The target is an EthD domain-containing protein from Helotiales.

Target sequence: MTGIATIFYPADATFNLAHYRDKHMPLVLSLWKDIGLSHYFITEMDPECGYCMQVILLWDNIDHFREALESPSAETLMADVPNFSDKGPVILFGTQVGSSK

Starting minibinder: PPLPRIRIELDEEAGLWHVEVEVELDDGRVRTLPPSLPAANGAMTLREVIRFAIRYARAWVRGKEGVEVRSPEWSVDVDGDPFVVRVEDLGLR

This is the structural model for those sequences.
Amino acid sequence: MTGIATIFYPADATFNLAHYRDKHMPLVLSLWKDIGLSHYFITEMDPECGYCMQVILLWDNIDHFREALESPSAETLMADVPNFSDKGPVILFGTQVGSSK
Amino acid sequence: PPLPRIRIELDEEAGLWHVEVEVELDDGRVRTLPPSLPAANGAMTLREVIRFAIRYARAWVRGKEGVEVRSPEWSVDVDGDPFVVRVEDLGLR
Repeated sequence: MTGIATIFYPADATFNLAHYRDKHMPLVLSLWKDIGLSHYFITEMDPECGYCMQVILLWDNIDHFREALESPSAETLMADVPNFSDKGPVILFGTQVGSSK
Repeated sequence: PPLPRIRIELDEEAGLWHVEVEVELDDGRVRTLPPSLPAANGAMTLREVIRFAIRYARAWVRGKEGVEVRSPEWSVDVDGDPFVVRVEDLGLR
């Protein structure tokens, strides 16, 4: 079953979108595509929502996201966070139980 | 130097673990900003959260300060209940 991970950064973060979009997320995909990450979608949020940024990660199975977080590659990605955000995100994840497709 | 400190709060209403980590470096204290992580329905256990917090803090400090945090023990406080963990007991180096 398709796994969904979503990550939100708070509205008051000083956020470097260019680094996130052009460096960080391509690095995420390059490290995790062979573990089951197929797509990501970056959304610049309406600040009234309490967040400035969201990414959705599509996984062939949510357990593969759990495995990715435990892998050494996750530490590479964690080390990059200071280059684009001065605040920590919220990470949520689960299994897709319905879709139009 | 004082042990690195992890503070964890279970927010049952939101279904989240809130995590804060502070590390003492030669020139002062650094506060890392790890993610809030899902707690509901056993999505992540406390042990998994502590492991993640240590790995994140080490990576964050390396990325921001160029410094390796190598303490073999970490102070952990869960909802006001303090204890010490050994890094090797969590399967970390």

All structures and outcomes here are computed, so "superior" and "inferior" refer to a predicted interface score and not to any measured affinity.

The first mutant changes binder Leu37 to Ile and is inferior by the score. Leu37, in the binder's third strand, rests against target Ile91. Ile instead touches target Val90 and makes backbone hydrogen bonds to Pro89 and Ile91, while binder Pro35 loses its packing against those two. The branched side chain seems to shift how the binder and target strands line up. The starting design remains the baseline.

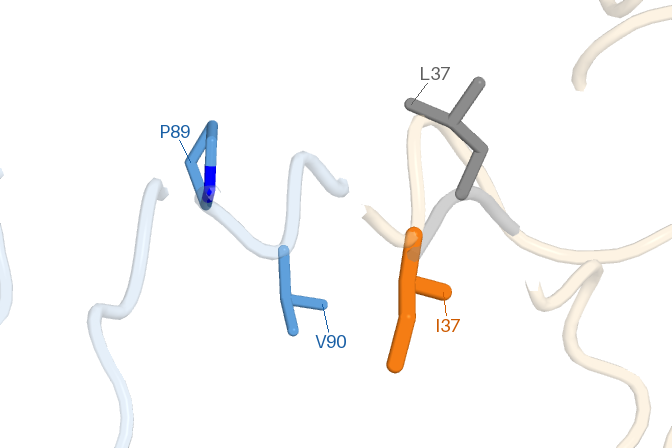
Leu37 to Ile near target Pro89 and Val90, with the old binder laid onto the new pose, the old side chain gray, the new one orange and target residues blue. In every panel, a dashed line is a polar contact in that particular model; some don't hold up in repeat predictions, and the text doesn't count them.

Binder Ser36 to Met together with Lys64 to Phe is far inferior. Ser36 pairs its backbone with target Pro89 and Ile91 and sits against Val90, whereas Met only grazes Pro89 and the neighbouring strand contacts rearrange. Position 64, in the binder's helix, touches target Pro82 either way. Disturbed pairing is a plausible cause, but neither mutation is tested alone.

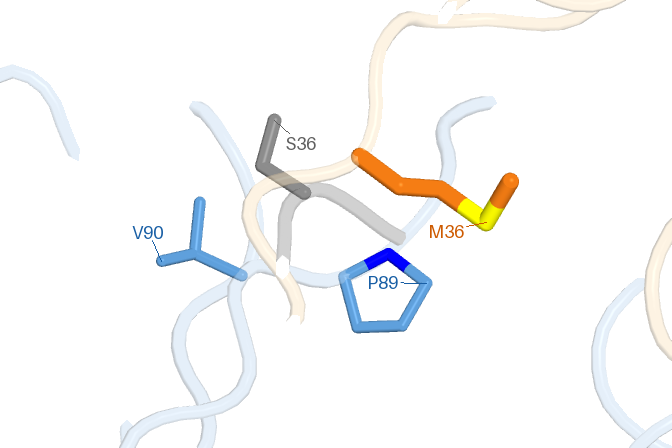
Ser36 to Met, with target Pro89 and Val90.

On its own, binder Ser36 to Tyr gives an inferior score. Tyr lies against target Gly88 and Pro89 and gives up serine's backbone hydrogen bonds, with binder Leu37 now bonding to Pro89. Although these bonds belong to the main chain, a bulky side chain can apparently change which residue makes them.

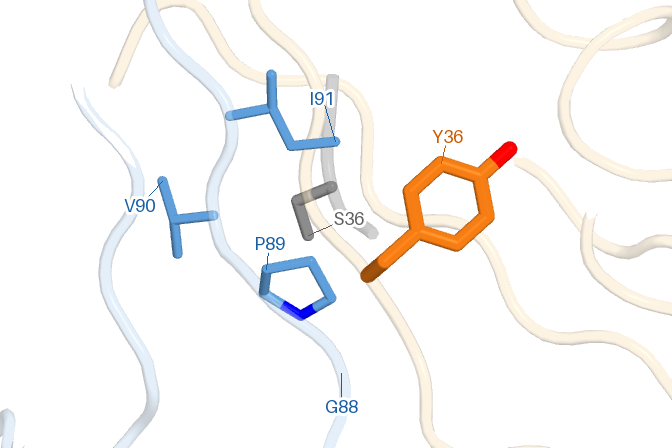
Ser36 to Tyr beside target Gly88, Pro89, Val90 and Ile91.

In the binder's helix, Arg55 to Lys is inferior to the baseline. Arg hydrogen-bonds to the backbone of target Leu69 and Ser71, lies against Glu70 and Glu75, and forms a salt bridge with Glu75. Lys engages only Glu70, through a salt bridge and a backbone hydrogen bond. Charge alone seems insufficient, probably because lysine's amine cannot span as many partners as arginine's broad guanidinium group.

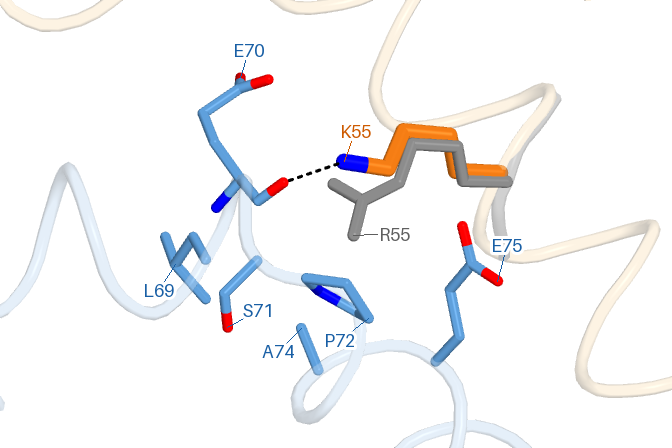
Arg55 to Lys, with target Leu69, Glu70, Ser71 and Glu75.

Changing binder Trp60 to Tyr makes the design superior by the score. Both rings pack from the helix against target Val81 and Pro82, so the contacts do not explain the gain, though the smaller ring may fit more comfortably. Tyr60 is carried into the new baseline.

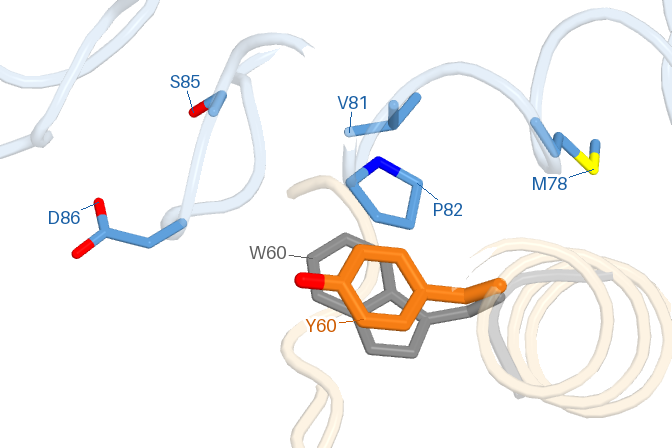
Trp60 to Tyr among target Met78, Val81, Pro82 and Ser85.

The next mutant combines binder Pro35 to Val with Ala57 to Ser, and it is superior. In the strand, Pro35 touches target Pro89 and Ile91, while Val keeps only Pro89. Helix position 57 has no lasting target contact before or after. Valine generally suits a strand better than proline does, which may help, but the credit cannot be assigned to either mutation. Both join the baseline.

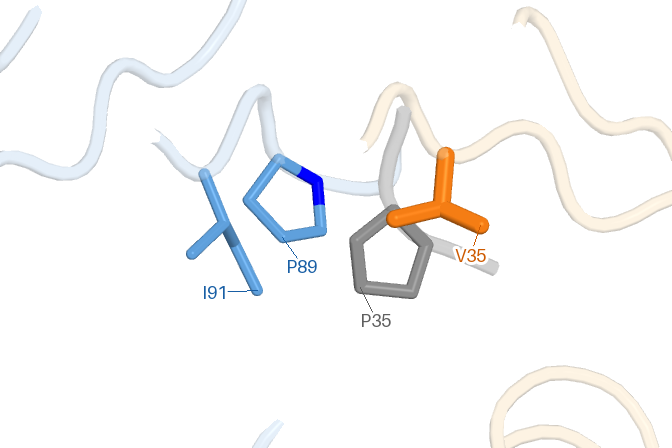
Pro35 to Val, with target Pro89 and Ile91.

Binder Ala43 to Val leaves the score essentially unchanged. Either residue in this loop hydrogen-bonds through its backbone to target Arg66 and leans on Phe93. The extra hydrophobic bulk finds no new partner, and Ala43 stays.

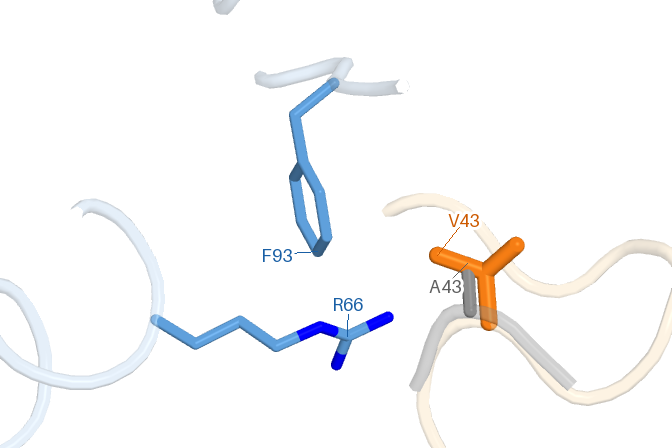
Ala43 to Val next to target Arg66 and Phe93.

At the same binder position, Ala43 to Arg also comes out about level with the baseline. Arg keeps alanine's contacts and adds a hydrogen bond to the backbone of target Phe93, but it brings a positive charge close to target Arg66. The two effects may cancel, or this side chain may simply matter little. The mutation is not kept.

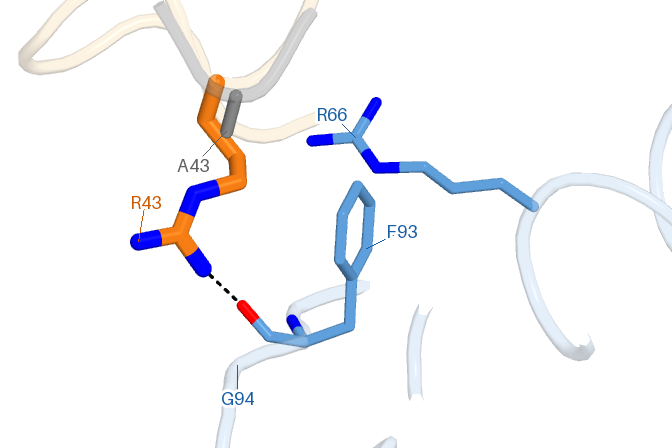
Ala43 to Arg, with target Arg66, Phe93 and Gly94.

Binder Arg55 to Tyr is inferior by a wide margin. In the current baseline, Arg bonds to the backbone of target Leu69, Glu70 and Ser71 and forms salt bridges with Glu70 and Glu75. Tyr preserves the packing against both glutamates and the bond to Ser71, but has no charge to offer. Binder Arg62 picks up a salt bridge to target Glu75, which apparently cannot replace the lost network.

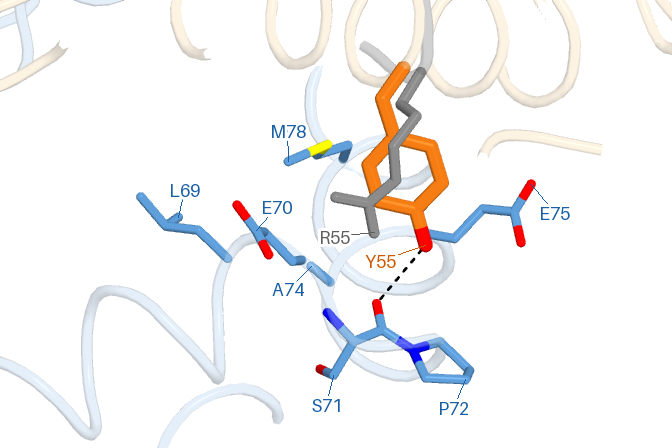
Arg55 to Tyr among target Leu69, Glu70, Ser71 and Glu75.

With binder Tyr60 to Phe, the score is about the same. In this baseline, Tyr60 hydrogen-bonds to the backbone of target Ser85 as well as covering Val81 and Pro82. Phe loses the bond and retains the packing, which suggests that the ring does most of the work. The baseline keeps Tyr60.

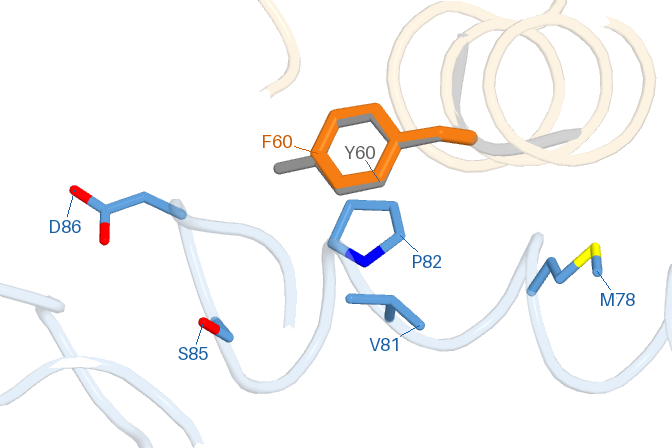
Tyr60 to Phe, with target Val81, Pro82 and Ser85.

Pairing binder Ser36 to Tyr with Arg51 to Ala produces a far inferior mutant. This time Tyr36 keeps the strand pairing and the contact with target Val90. In the helix, Ala51 loses arginine's salt bridge to target Glu70, and binder Glu48 now sits near that like charge. The electrostatic change probably hurts, but Tyr36 alone is inferior on the starting design and may contribute here too.

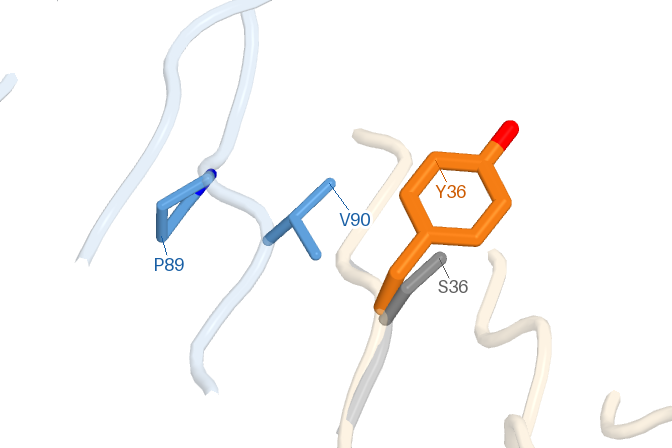
Ser36 to Tyr alongside target Pro89 and Val90.

Binder Ser36 to Phe plus Arg55 to Ser is likewise far inferior by the score. Phe36 maintains the backbone bonds to target Pro89 and Ile91, while the short Ser55 just brushes target Glu75 and loses arginine's hydrogen bonds and salt bridges. That loss fits the other results at position 55, although this mutant cannot separate the two mutations.

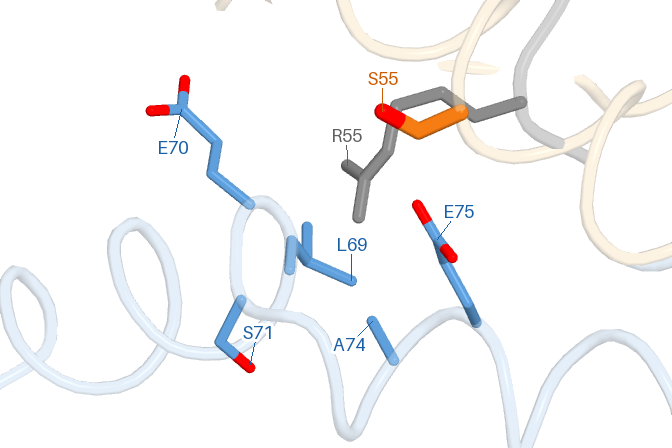
Arg55 to Ser, with target Leu69, Glu70, Ser71 and Glu75.

A mutant carrying binder Ser36 to Met and Gly63 to Tyr proves greatly inferior. Met36 retains serine's strand contacts. Gly63, in the helix, hardly reaches target Ala79 and Pro82, whereas Tyr packs against both and against Asn83, to which it also hydrogen-bonds. These contacts do not explain the drop. Crowding at either site is possible, and added contact evidently does not guarantee a better score.

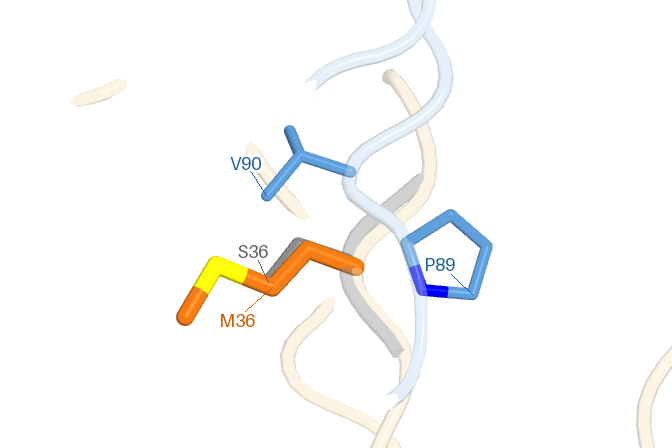
Ser36 to Met near target Pro89 and Val90.

Binder Phe52 to Leu scores as inferior. From the helix, Phe reaches both Met78 on the target's helix and Ile91 on its strand, while Leu holds only Met78. The larger aromatic side chain seems better able to bridge the two sides of this hydrophobic surface.

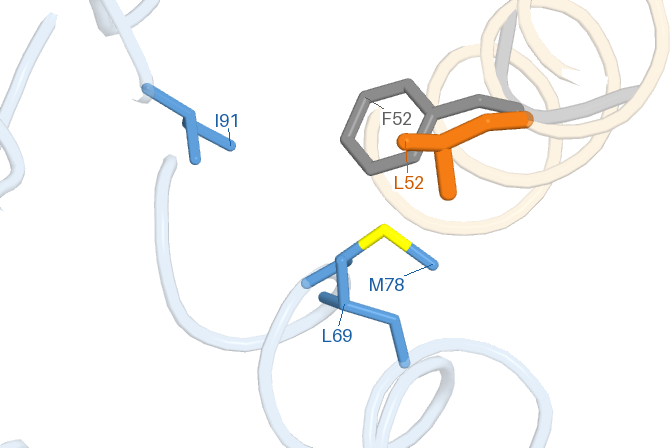
Phe52 to Leu, with target Leu69, Met78 and Ile91.

Reversing a charge on the binder's helix, Arg51 to Asp, leaves the design far inferior. The salt bridge to target Glu70 disappears, Asp makes no stable target contact, and binder Glu48 again ends up near Glu70. Binder Arg62 gains a hydrogen bond to the backbone of target Glu75 without rescuing the score. This single mutation supports the idea that the acidic patch needs a positive partner at position 51.

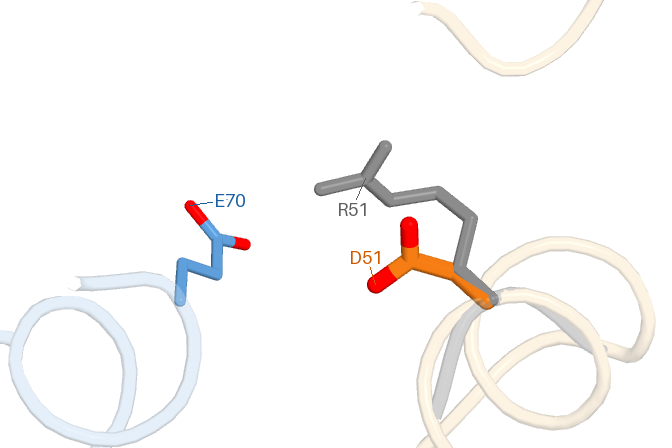
Arg51 to Asp and target Glu70.

Binder Tyr56 to Phe is superior by the score. Tyr at this helix position packs only against target Met78, while Phe also reaches Val81, Gly88 and Pro89, and binder Pro34 gains contact with target Lys87. Removing the hydroxyl probably lets the ring settle into a largely nonpolar site without the cost of burying a polar group. Phe56 is kept.

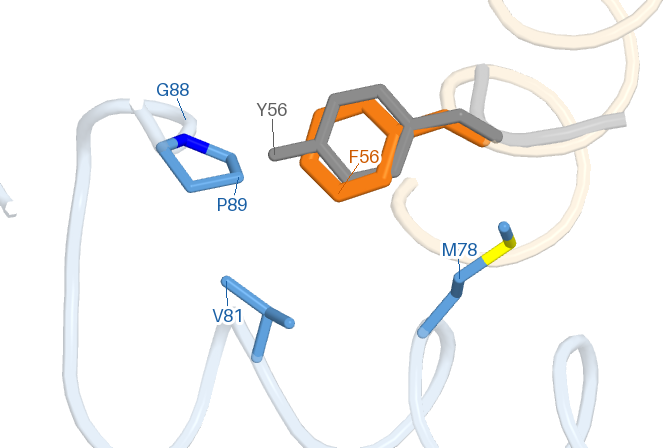
Tyr56 to Phe among target Met78, Val81, Gly88 and Pro89.

The best design overall carries Pro35 to Val, Tyr56 to Phe, Ala57 to Ser and Trp60 to Tyr. It is far superior to the starting design by the score, and its interface is predicted with confidence.

Final sequence: PPLPRIRIELDEEAGLWHVEVEVELDDGRVRTLPVSLPAANGAMTLREVIRFAIRFSRAYVRGKEGVEVRSPEWSVDVDGDPFVVRVEDLGLR

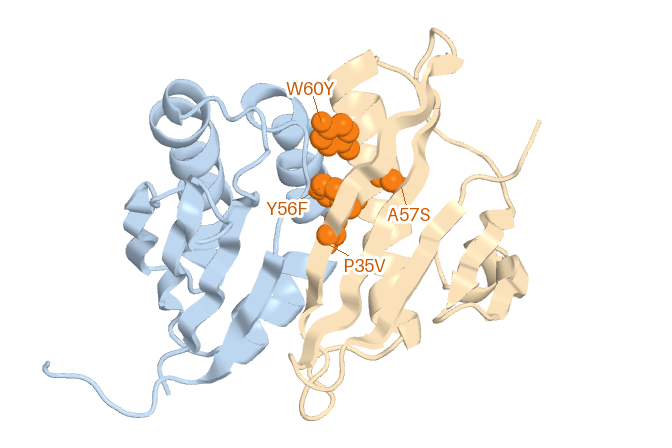
The whole final complex, with the target pale blue, the binder pale orange and side chains that differ from the start as orange spheres.

Against this target, the predictions favor a binder strand paired with target Pro89 through Ile91. That means a small Ser at binder position 36 and Leu rather than Ile at 37. Every mutant with a bulky residue at 36 is inferior, although only Tyr is tested alone. Binder Val35 and Ser57 are favored as a pair, and loop position 43 accepts Ala, Val or Arg about equally.

On the binder's helix, the predictions favor arginines at 51 and 55, facing target Glu70, Glu75 and the nearby backbone. Avoid removing or reversing those charges, and note that even Lys falls short at 55. The hydrophobic surface around target Met78, Val81, Pro82 and Ile91 is best served by well-fitted aromatic rings on the binder: Phe rather than Leu at 52, Phe rather than Tyr at 56, and Tyr or Phe rather than the larger Trp at 60.